The target is 5-carboxymethyl-2-hydroxymuconate isomerase from Holophagaceae; the sequence shown may be one domain of it.

Target sequence: MPHTTLEYTPTIAEQPDFQAFWEQLHRFLSEDCPFHLKDIKSRAYRCDEFRMAGGARDLAFVHLTILVLEGRDEATLTKVGQGALDLLKAHFARSLETLQADLTVEVRGMRKDCYFKATSVKAP

Starting antibody Fv, heavy and light chains, each numbered sequentially: VH: EVQLQQSGPELVRPGASMKISCKASGYTFLVYSMNWVKQSHGKNLEWIGLIWPSAGVASYNQKFKGKATLTVDKSSSTAYMELLSLTSEDSAVYYCARSAYSSGGYRGLAYWGQGTTLTVSS VL: QAVVTQESALTTSPGETVTLTCRSSTGAITEEKYVNWVQEKPDHLFTGLIGGTSNRVPGVPARFSGSLIGDKAALTITGAQTEDEAIYFCALRYKDFSVFGGGTKLTVL

Predicted structure:
């Protein structure tokens, strides 16, 4: 844990380089935040069906959800959220400038006793 | 505060190339595009192009394709414009200008460098 | 390519209201062109005034306002001051491409 999920509209201005984004995000979460690199897992979903506001055409969103185990203090959660948002702003700067785009980060706590994991004997 | 500090004036010979720098401070360099503008005859403004510093991706006015090359150095928060195959037509004042946008709907070139005078003499 | 046209020069007096206009060769200027206005004062001093049609840059005096009027964009100075003597450029944004107008020299006598 953490698990990150990026949801985005096809209307963004970029051709995203998700591997470059996740390399920076995973480094941030493991070097500047108290998470272990080996535990971080990220995925992205393109929202081909979406609606924003009243349905205007030049609108876009990128929403990043970061699931962490509960028990982190508020300073840590704020650092995670703000640092991730700064990375989104850099990677989606063209969308911010040329469209009406919303970039958001949500950091969610998960109950420790509701998270179950099995790992193979040899890690990658 | 946002500041854009350009390199000083240059006198160059026809056929040469030269590079103008624009050092940015007072904001997050990677988040805003850097634009370049040519001012001829003390009045006319032409947009040359812009670059998004995070991706290093540039867009050019068709008139300046092959003439101008835009780059950035992320570690020094510096944008560069290289001008090639200089002629007297390239004699002008050149500006970097940072884009700005806000949730309130502002979009435009809010912050400008002091200008770099280029003189191409035969 | 779009040609953006402005009045070459206008004269006003302190306290008067003056309107500068900006017209595009490609048709009516709409909100999506994100028209912006830039002021040039002596010694190549450029500052942004208004962008996204009507939004002032922080610190720009309230006497500067922007709008769309008919097919044109407009910069209105309500109660012009002698320090407003400058060259004013409009610019339009076409996605990743910007076009400047020819500039209006405003004289305040």
């Amino acid at each position: 844990m953490p698990h990150t999920t990026l949801e985005y509209t096809p209307t963004i201005a970029e051709q995203p380089d998700f591997q470059a984004f996740w390399e920076q995000l995973h480094r941030f979460l493991s070097e500047d935040c108290p998470f272990h690199l080996k535990d971080i897992k990220s995925r992205a979903y393109r929202c081909d069906e979406f609606r924003m506001a009243g349905g205007a055409r030049d609108l876009a969103f990128v929403h990043l959800t970061i699931l962490v185990l509960e028990g982190r203090d508020e300073a840590t959660l704020t650092k995670v959220g703000q640092g991730a948002l700064d990375l989104l702003k850099a990677h989606f700067a063209r969308s911010l400038e040329t469209l009406q785009a919303d970039l958001t980060v949500e950091v969610r706590g998960m109950r420790k006793d509701c998270y179950f994991k099995a790992t193979s004997v040899k890690a990658p | 505060e946002v500041q854009l500090q350009q390199s000083g004036p240059e006198l160059v010979r026809p056929g040469a190339s030269m590079k103008i720098s624009c050092k940015a401070s007072g904001y997050t360099f990677l988040v805003y595009s850097m634009n370049w503008v040519k001012q001829s005859h003390g009045k006319n403004l032409e947009w040359i192009g812009l670059i998004w510093p995070s991706a290093g991706v540039a867009s050019y006015n068709q008139k300046f394709k092959g003439k101008a090359t835009l780059t950035v150095d992320k570690s020094s928060s510096t944008a560069y414009m290289e001008l090639l195959s200089l002629t007297s037509e390239d004699s002008a004042v050149y500006y970097c200008a940072r884009s700005a946008y806000s949730s309130g709907g502002y979009r435009g070139l809010a912050y400008w460098g002091q200008g770099t005078t280029l003189t191409v003499s035969s | 390519q779009a040609v953006v046209t402005q009045e070459s020069a206008l004269t006003t007096s302190p306290g008067e209201t003056v309107t500068l206009t900006c017209r595009s060769s490609t048709g009516a200027i709409t909100e999506e062109k994100y028209v912006n206005w830039v002021q040039e004062k002596p010694d190549h001093l450029f500052t942004g005034l208004i962008g996204g049609t009507s939004n002032r840059v922080p610190g720009v005096p309230a006497r500067f306002s922007g709008s769309l009027i008919g097919d044109k964009a407009a910069l209105t100075i309500t109660g012009a001051q002698t320090e407003d003597e400058a060259i004013y450029f409009c610019a339009l944004r076409y996605k990743d491409f910007s076009v400047f107008g020819g500039g209006t020299k405003l004289t305040v006598l």

Every effect reported here rests on an interface score computed by a structure prediction model; the structures are likewise predicted, and nothing has been measured.

The first variant combines two heavy-chain changes, S54G in CDR-H2 and Y101H in CDR-H3. In the template, here the starting design, the S54 side chain hydrogen-bonds to the backbone of target A90 and rests against that residue, while Y101 lies over target L96 and E97. The pair is predicted to destabilize the complex, so the template stands. Neither new residue is placed reliably by the model. Histidine is smaller than tyrosine and probably covers less of L96 and E97, though the glycine change may contribute too.

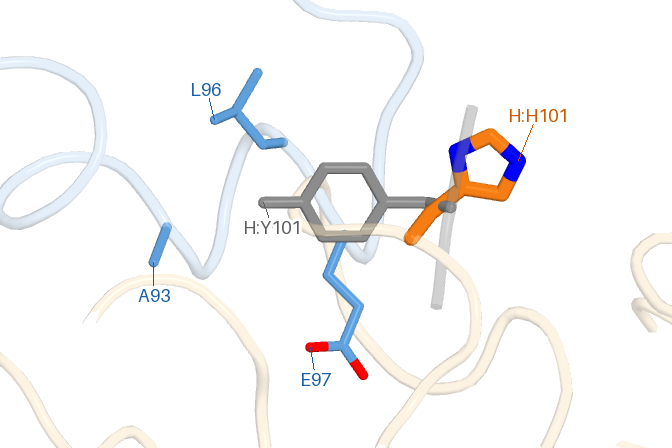
Heavy-chain Y101H laid onto the template's pose, near target A93, L96 and E97, with the old side chain in gray, the new one in orange and the target's residues in blue. Each close-up shows one of several predicted models, with close polar atoms joined by dashes; only those that persist from model to model count as bonds in the text.

Next, heavy-chain V31E in CDR-H1 is joined with Y101H. V31 sits against target K89, and Y101 again covers L96 and E97. This variant is also predicted to destabilize the complex, and the template is kept. Both replacements lack a dependable modelled position. Y101H is common to the two variants so far, which fits a cost from losing the tyrosine, but the share due to glutamate at position 31 cannot be separated.

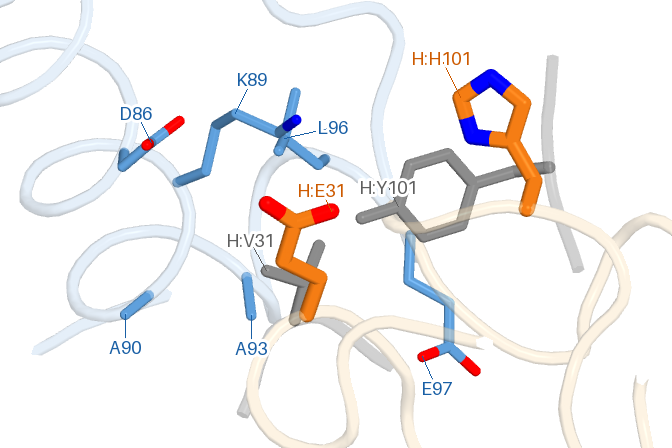
Heavy-chain V31E and Y101H laid onto the template's pose, with target D86, K89, A90, A93, L96 and E97.

The third variant changes two heavy-chain CDR-H3 residues, S99Y and Y101R. S99 hydrogen-bonds to target E97, and Y101 lies over L96 and E97. Together the changes are predicted to stabilize the complex strongly, and both are carried into the template. Y99 now rests against E97, R101 covers the same two residues as the tyrosine did, and the S33 backbone gains a hydrogen bond to E97. Light-chain Y34 also reaches T98, while the S54 bond to A90 disappears. A likely contributor is the greater contact surface of tyrosine over serine at position 99.

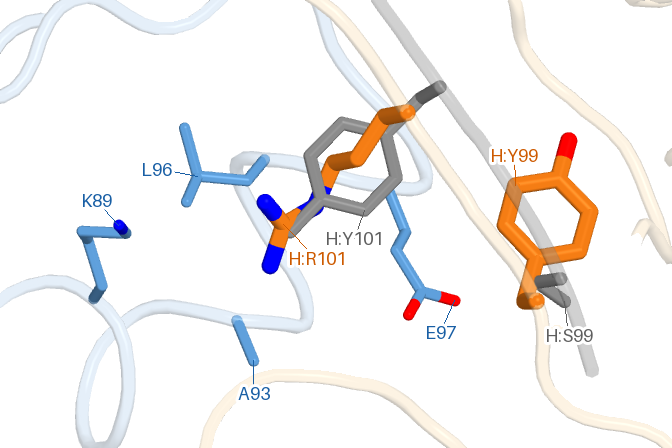
Heavy-chain S99Y and Y101R, with target K89, A93, L96 and E97.

Three heavy-chain changes follow: L30M and S33H in CDR-H1, and R107S in CDR-H3. L30 makes only slight contact with target A90. S33 hydrogen-bonds to E97 through both backbone and side chain, and the R107 side chain hydrogen-bonds to the backbone of L96, E97 and L99. The variant is predicted to destabilize the complex severely, leaving the template as it was. None of the three new side chains has a reliable modelled position. Serine is much shorter than arginine and probably cannot span the same backbone groups, but the other two changes may share the blame.

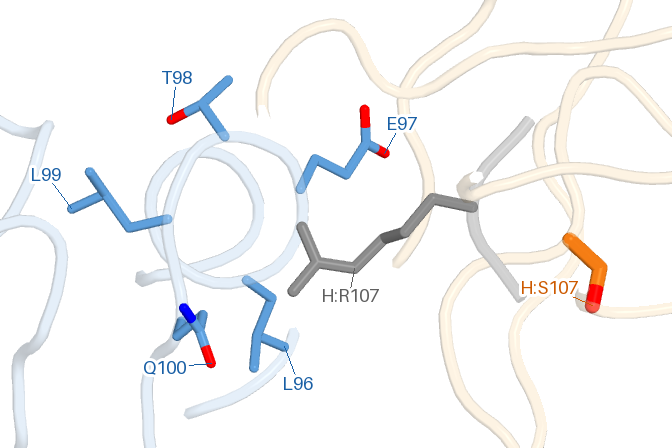
Heavy-chain R107S laid onto the template's pose, with target L96, E97, T98, L99 and Q100.

Another triple variant carries heavy-chain V31F and W52Y, in CDR-H1 and CDR-H2, with light-chain D96E in CDR-L3. V31 touches target K89, W52 lies against A93, R94 and E97, and D96 forms a salt bridge with R94. The set is predicted to stabilize the complex, and all three changes join the template. F31 spreads over D86, K89 and A90; Y52 keeps A93 and R94; E96 preserves the salt bridge and adds contact with T98. Light-chain Y34 loses T98, and light-chain R93 loses its salt bridge with E97. The larger phenylalanine surface probably helps on this helix, although the gain belongs to the set.

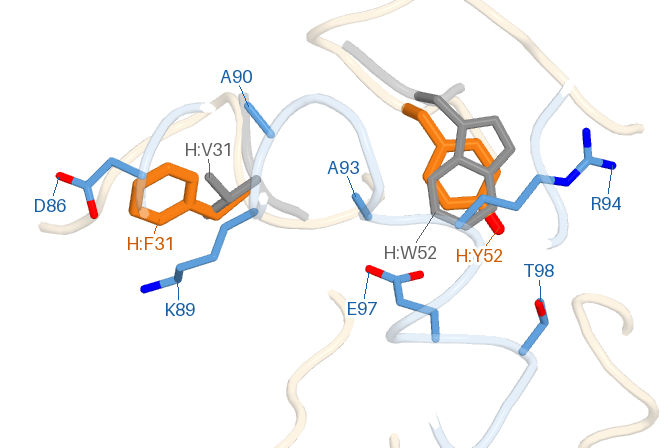
Heavy-chain V31F and W52Y, with target D86, K89, A90, A93, R94, E97 and T98.

In the next variant, heavy-chain CDR-H1 receives L30V and Y32K. L30 grazes target A90, and Y32 has a similarly light contact with E97. The changes are predicted to neither stabilize nor destabilize the complex appreciably, and they are not carried forward. V30 sits more firmly against A90, and K32 touches E97 as lightly as the tyrosine did. R101 gains a hydrogen bond to the backbone of L99, while R107 loses its bonds to the backbone of E97 and L99. These gains and losses may roughly cancel.

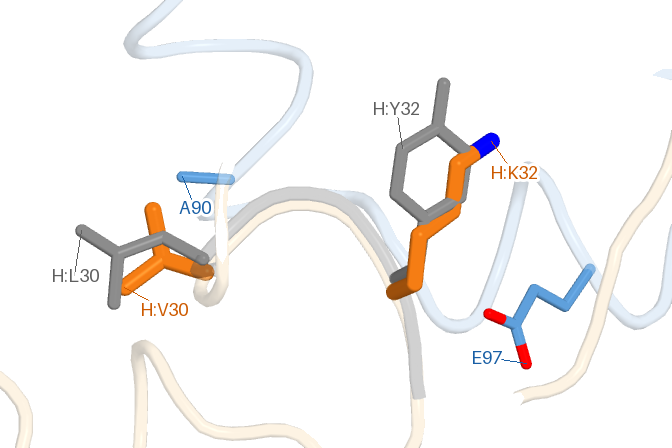
Heavy-chain L30V and Y32K, with target A90 and E97.

Heavy-chain F31V, Y52W and Y99S are then tested together. F31 covers target D86, K89 and A90; Y52 lies against A93 and R94; Y99 contacts E97. The variant is predicted to destabilize the complex severely, and the template does not change. V31 retains only K89, W52 keeps both of its neighbors, and S99 hydrogen-bonds to E97. The S33 backbone bond to E97 and the light-chain E96 contact with T98 are lost. Valine and serine are smaller than the aromatic residues they replace, so reduced coverage is a plausible cause.

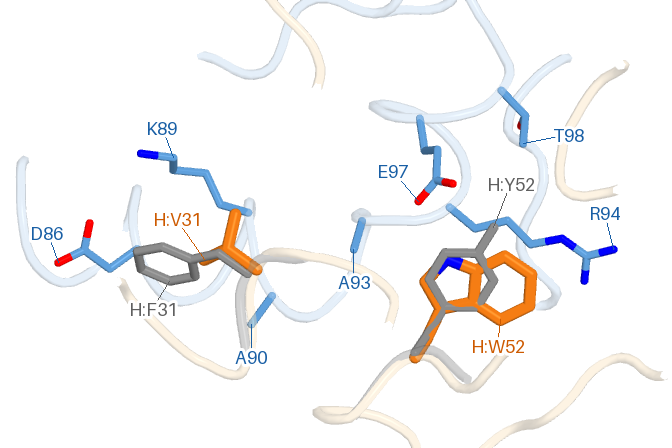
Heavy-chain F31V and Y52W, with target D86, K89, A90, A93, R94, E97 and T98.

The following variant has Y52R in heavy-chain CDR-H2 and R107Q in CDR-H3. Y52 rests against target A93 and R94, while the R107 side chain hydrogen-bonds to the backbone of L96, E97 and L99. A large destabilization of the complex is predicted, so neither change is kept. The model places neither replacement with confidence. Arginine at position 52 would bring a second positive charge near R94, a likely source of repulsion, but the loss of R107 is tested at the same time.

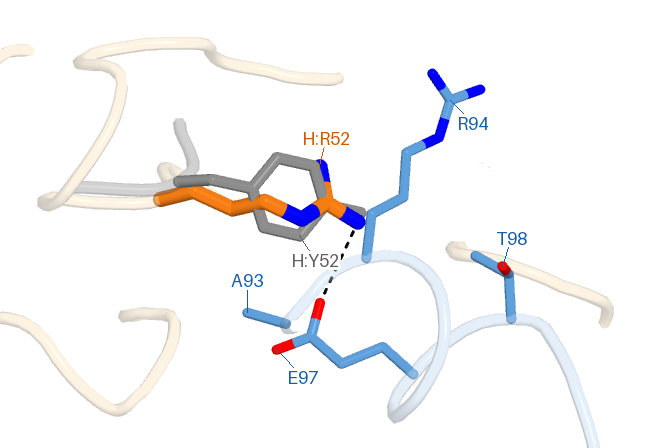
Heavy-chain Y52R, with target A93, R94, E97 and T98.

Heavy-chain L30I, Y52L and S59I form another triple variant. L30 brushes target A90, Y52 covers A93 and R94, and S59 in CDR-H2 hydrogen-bonds to R94. The combination is predicted to destabilize the complex severely, and the template remains in place. No new side chain is positioned reliably. The isoleucine side chain cannot hydrogen-bond, so it cannot replace the S59 interaction with R94; how much that matters beside the other two changes is unresolved.

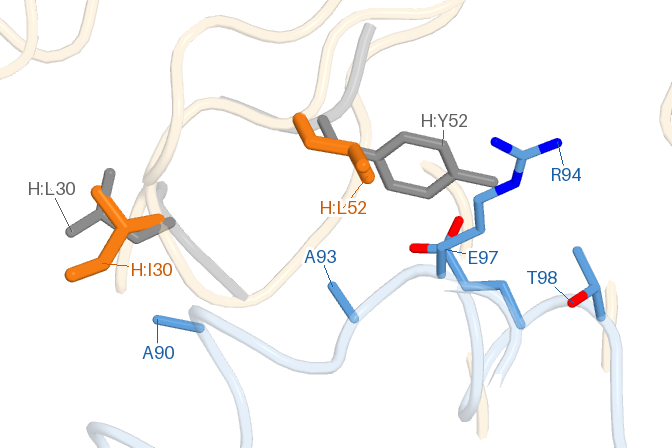
Heavy-chain L30I and Y52L, with target A90, A93, R94, E97 and T98.

Heavy-chain R101Y in CDR-H3 is paired with light-chain Y34N in CDR-L1. R101 lies against target L96, and light-chain Y34 makes a faint contact with Q100. The pair is predicted to stabilize the complex, and both changes enter the template. Y101, the residue originally at this position, covers both L96 and E97, whereas N34 has no lasting contact with the target. The broader reach of tyrosine at position 101 is the likelier source of the gain, although the asparagine change is not isolated.

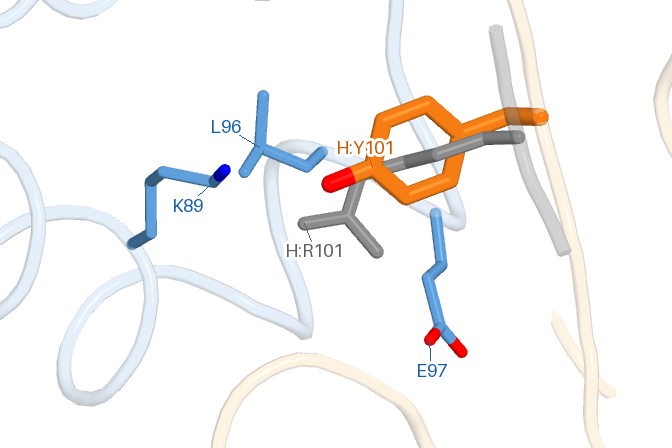
Heavy-chain R101Y, with target K89, L96 and E97.

Two neighbors in heavy-chain CDR-H1 change next, F31L and Y32P. F31 covers target D86, K89 and A90, and Y32 lightly touches E97. The variant is predicted to destabilize the complex severely, and the template is retained. L31 keeps K89 and A90 but loses D86, and P32 still grazes E97. Y52 gains contact with E97, S54 regains its bond to the A90 backbone, and light-chain R93 regains its salt bridge with E97, while R107 loses its bond to L99. The contacts alone do not account for so large a loss; proline's restriction of the loop backbone may contribute.

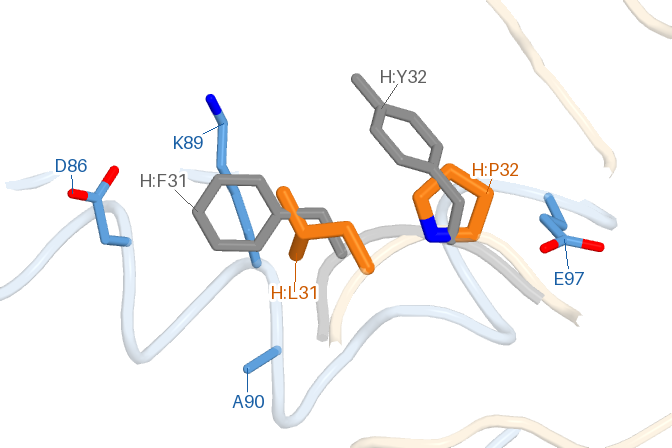
Heavy-chain F31L and Y32P, with target D86, K89, A90 and E97.

The next variant joins heavy-chain Y32L with Y99F. Y32 has its slight contact with target E97; Y99 rests against E97, and its side chain hydrogen-bonds to that residue's backbone. Severe destabilization of the complex is predicted, and the template keeps both tyrosines. L32 and F99 each lie against E97, but the Y99 hydrogen bond is gone. Phenylalanine lacks the hydroxyl needed to make it, which offers a probable partial explanation, with the effect of leucine at position 32 unresolved.

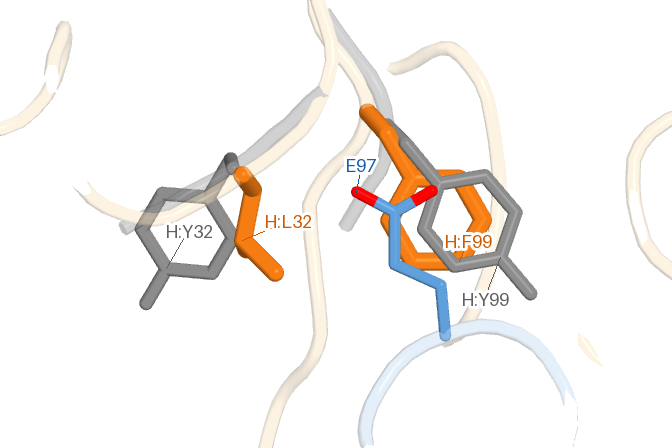
Heavy-chain Y32L and Y99F, with target E97.

Heavy-chain Y52W and Y99S are now combined. Y52 lies against target A93 and R94, while Y99 both contacts E97 and hydrogen-bonds to its backbone. This variant is predicted to destabilize the complex, and it does not replace the template. W52 retains A93 and R94 and adds E97; S99 hydrogen-bonds to E97 and still touches it. Light-chain R93 gains a salt bridge with E97, but the S33 backbone bond to E97 and the light-chain E96 contact with T98 vanish. The smaller serine may support this region less well than tyrosine.

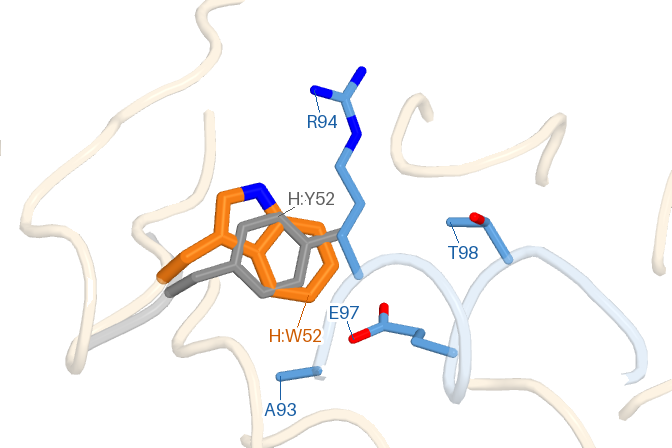
Heavy-chain Y52W, with target A93, R94, E97 and T98.

Y52W appears again, this time with heavy-chain F31V. F31 spans target D86, K89 and A90, and Y52 rests against A93 and R94. The pair is predicted to destabilize the complex severely, and the template is unaltered. V31 keeps only K89, W52 holds its two neighbors, and light-chain E96 loses T98. With Y52W common to this variant and the previous one, F31V appears more costly than Y99S, plausibly because valine covers less of the helix.

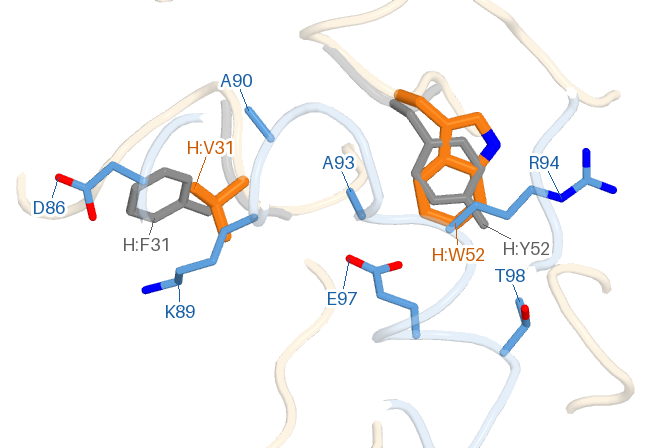
Heavy-chain F31V and Y52W, with target D86, K89, A90, A93, R94, E97 and T98.

Heavy-chain L30I is next paired with Y52F. L30 lightly touches target A90, and Y52 lies against A93 and R94. The variant is predicted to destabilize the complex, so the template is kept. I30 sits more closely against A90, and F52 retains A93 and R94 while adding E97. The contacts do not explain the loss. Removing the tyrosine hydroxyl may matter, but no contact lost here demonstrates it.

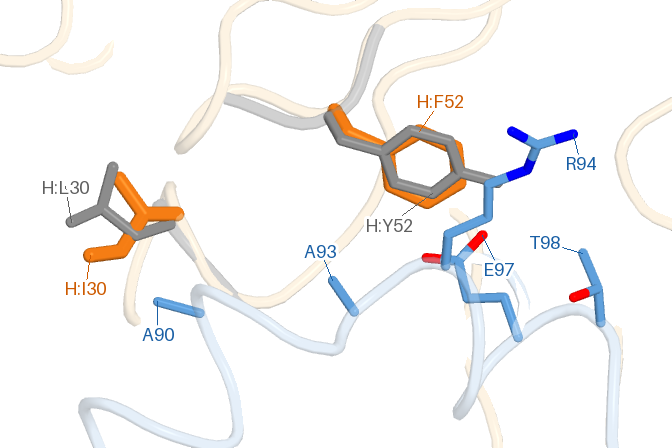
Heavy-chain L30I and Y52F, with target A90, A93, R94, E97 and T98.

Another variant joins heavy-chain F31R with Y52L. F31 covers target D86, K89 and A90, and Y52 covers A93 and R94. The pair is predicted to destabilize the complex severely, and neither change is adopted. Neither replacement settles into a reliable modelled position. Both remove an aromatic ring from the helix-facing surface, a likely common cause, though their separate costs remain unknown.

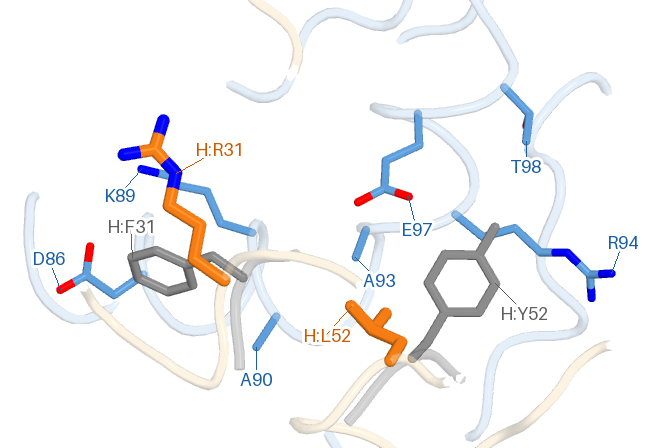
Heavy-chain F31R and Y52L laid onto the template's pose, with target D86, K89, A90, A93, R94, E97 and T98.

The best design is therefore the template carrying heavy-chain V31F, W52Y and S99Y with light-chain Y34N and D96E; heavy-chain position 101 is tyrosine, as at the start. It is predicted to be strongly stabilized relative to the starting complex.

Final antibody Fv, heavy and light chains: VH: EVQLQQSGPELVRPGASMKISCKASGYTFLFYSMNWVKQSHGKNLEWIGLIYPSAGVASYNQKFKGKATLTVDKSSSTAYMELLSLTSEDSAVYYCARYAYSSGGYRGLAYWGQGTTLTVSS VL: QAVVTQESALTTSPGETVTLTCRSSTGAITEEKNVNWVQEKPDHLFTGLIGGTSNRVPGVPARFSGSLIGDKAALTITGAQTEDEAIYFCALRYKEFSVFGGGTKLTVL

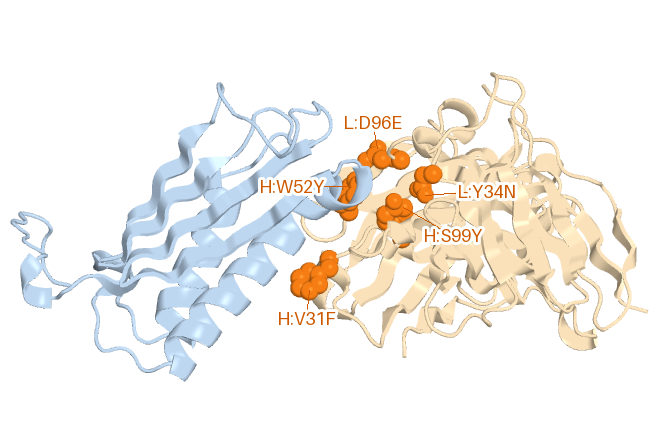
The whole final complex, with the target in pale blue, the binder in pale orange and the side chains that differ from the start as orange spheres.

The predictions favor a binder that lays aromatic side chains along the target helix and surrounds E97 with contacts and hydrogen bonds. At heavy-chain position 31, phenylalanine spans D86, K89 and A90; variants with valine, leucine or arginine there all fare much worse, always alongside another change. At position 52, tyrosine against A93 and R94 is favored over the tryptophan, phenylalanine, leucine and arginine combinations tried later. In CDR-H3, tyrosine at position 99 offers both surface and a hydrogen bond to E97, and tyrosine at 101 covers L96 and E97, where histidine is disfavored.

Polar contacts matter as well. Keeping arginine at heavy-chain position 107 is prudent, since the serine and glutamine variants both fail badly, though never in isolation. Serines 33 and 59 hydrogen-bond to E97 and R94 respectively, and the combinations that replace them are disfavored. On the light chain, glutamate at position 96 pairs with R94 and touches T98, while position 34 appears to need no target contact. Heavy-chain positions 30 and 32 are less clear: valine and lysine together are tolerated, but the other combinations are not. The main things to avoid are shrinking the aromatic surface, placing a positive charge beside R94, and assuming that added contacts alone will improve the predicted complex.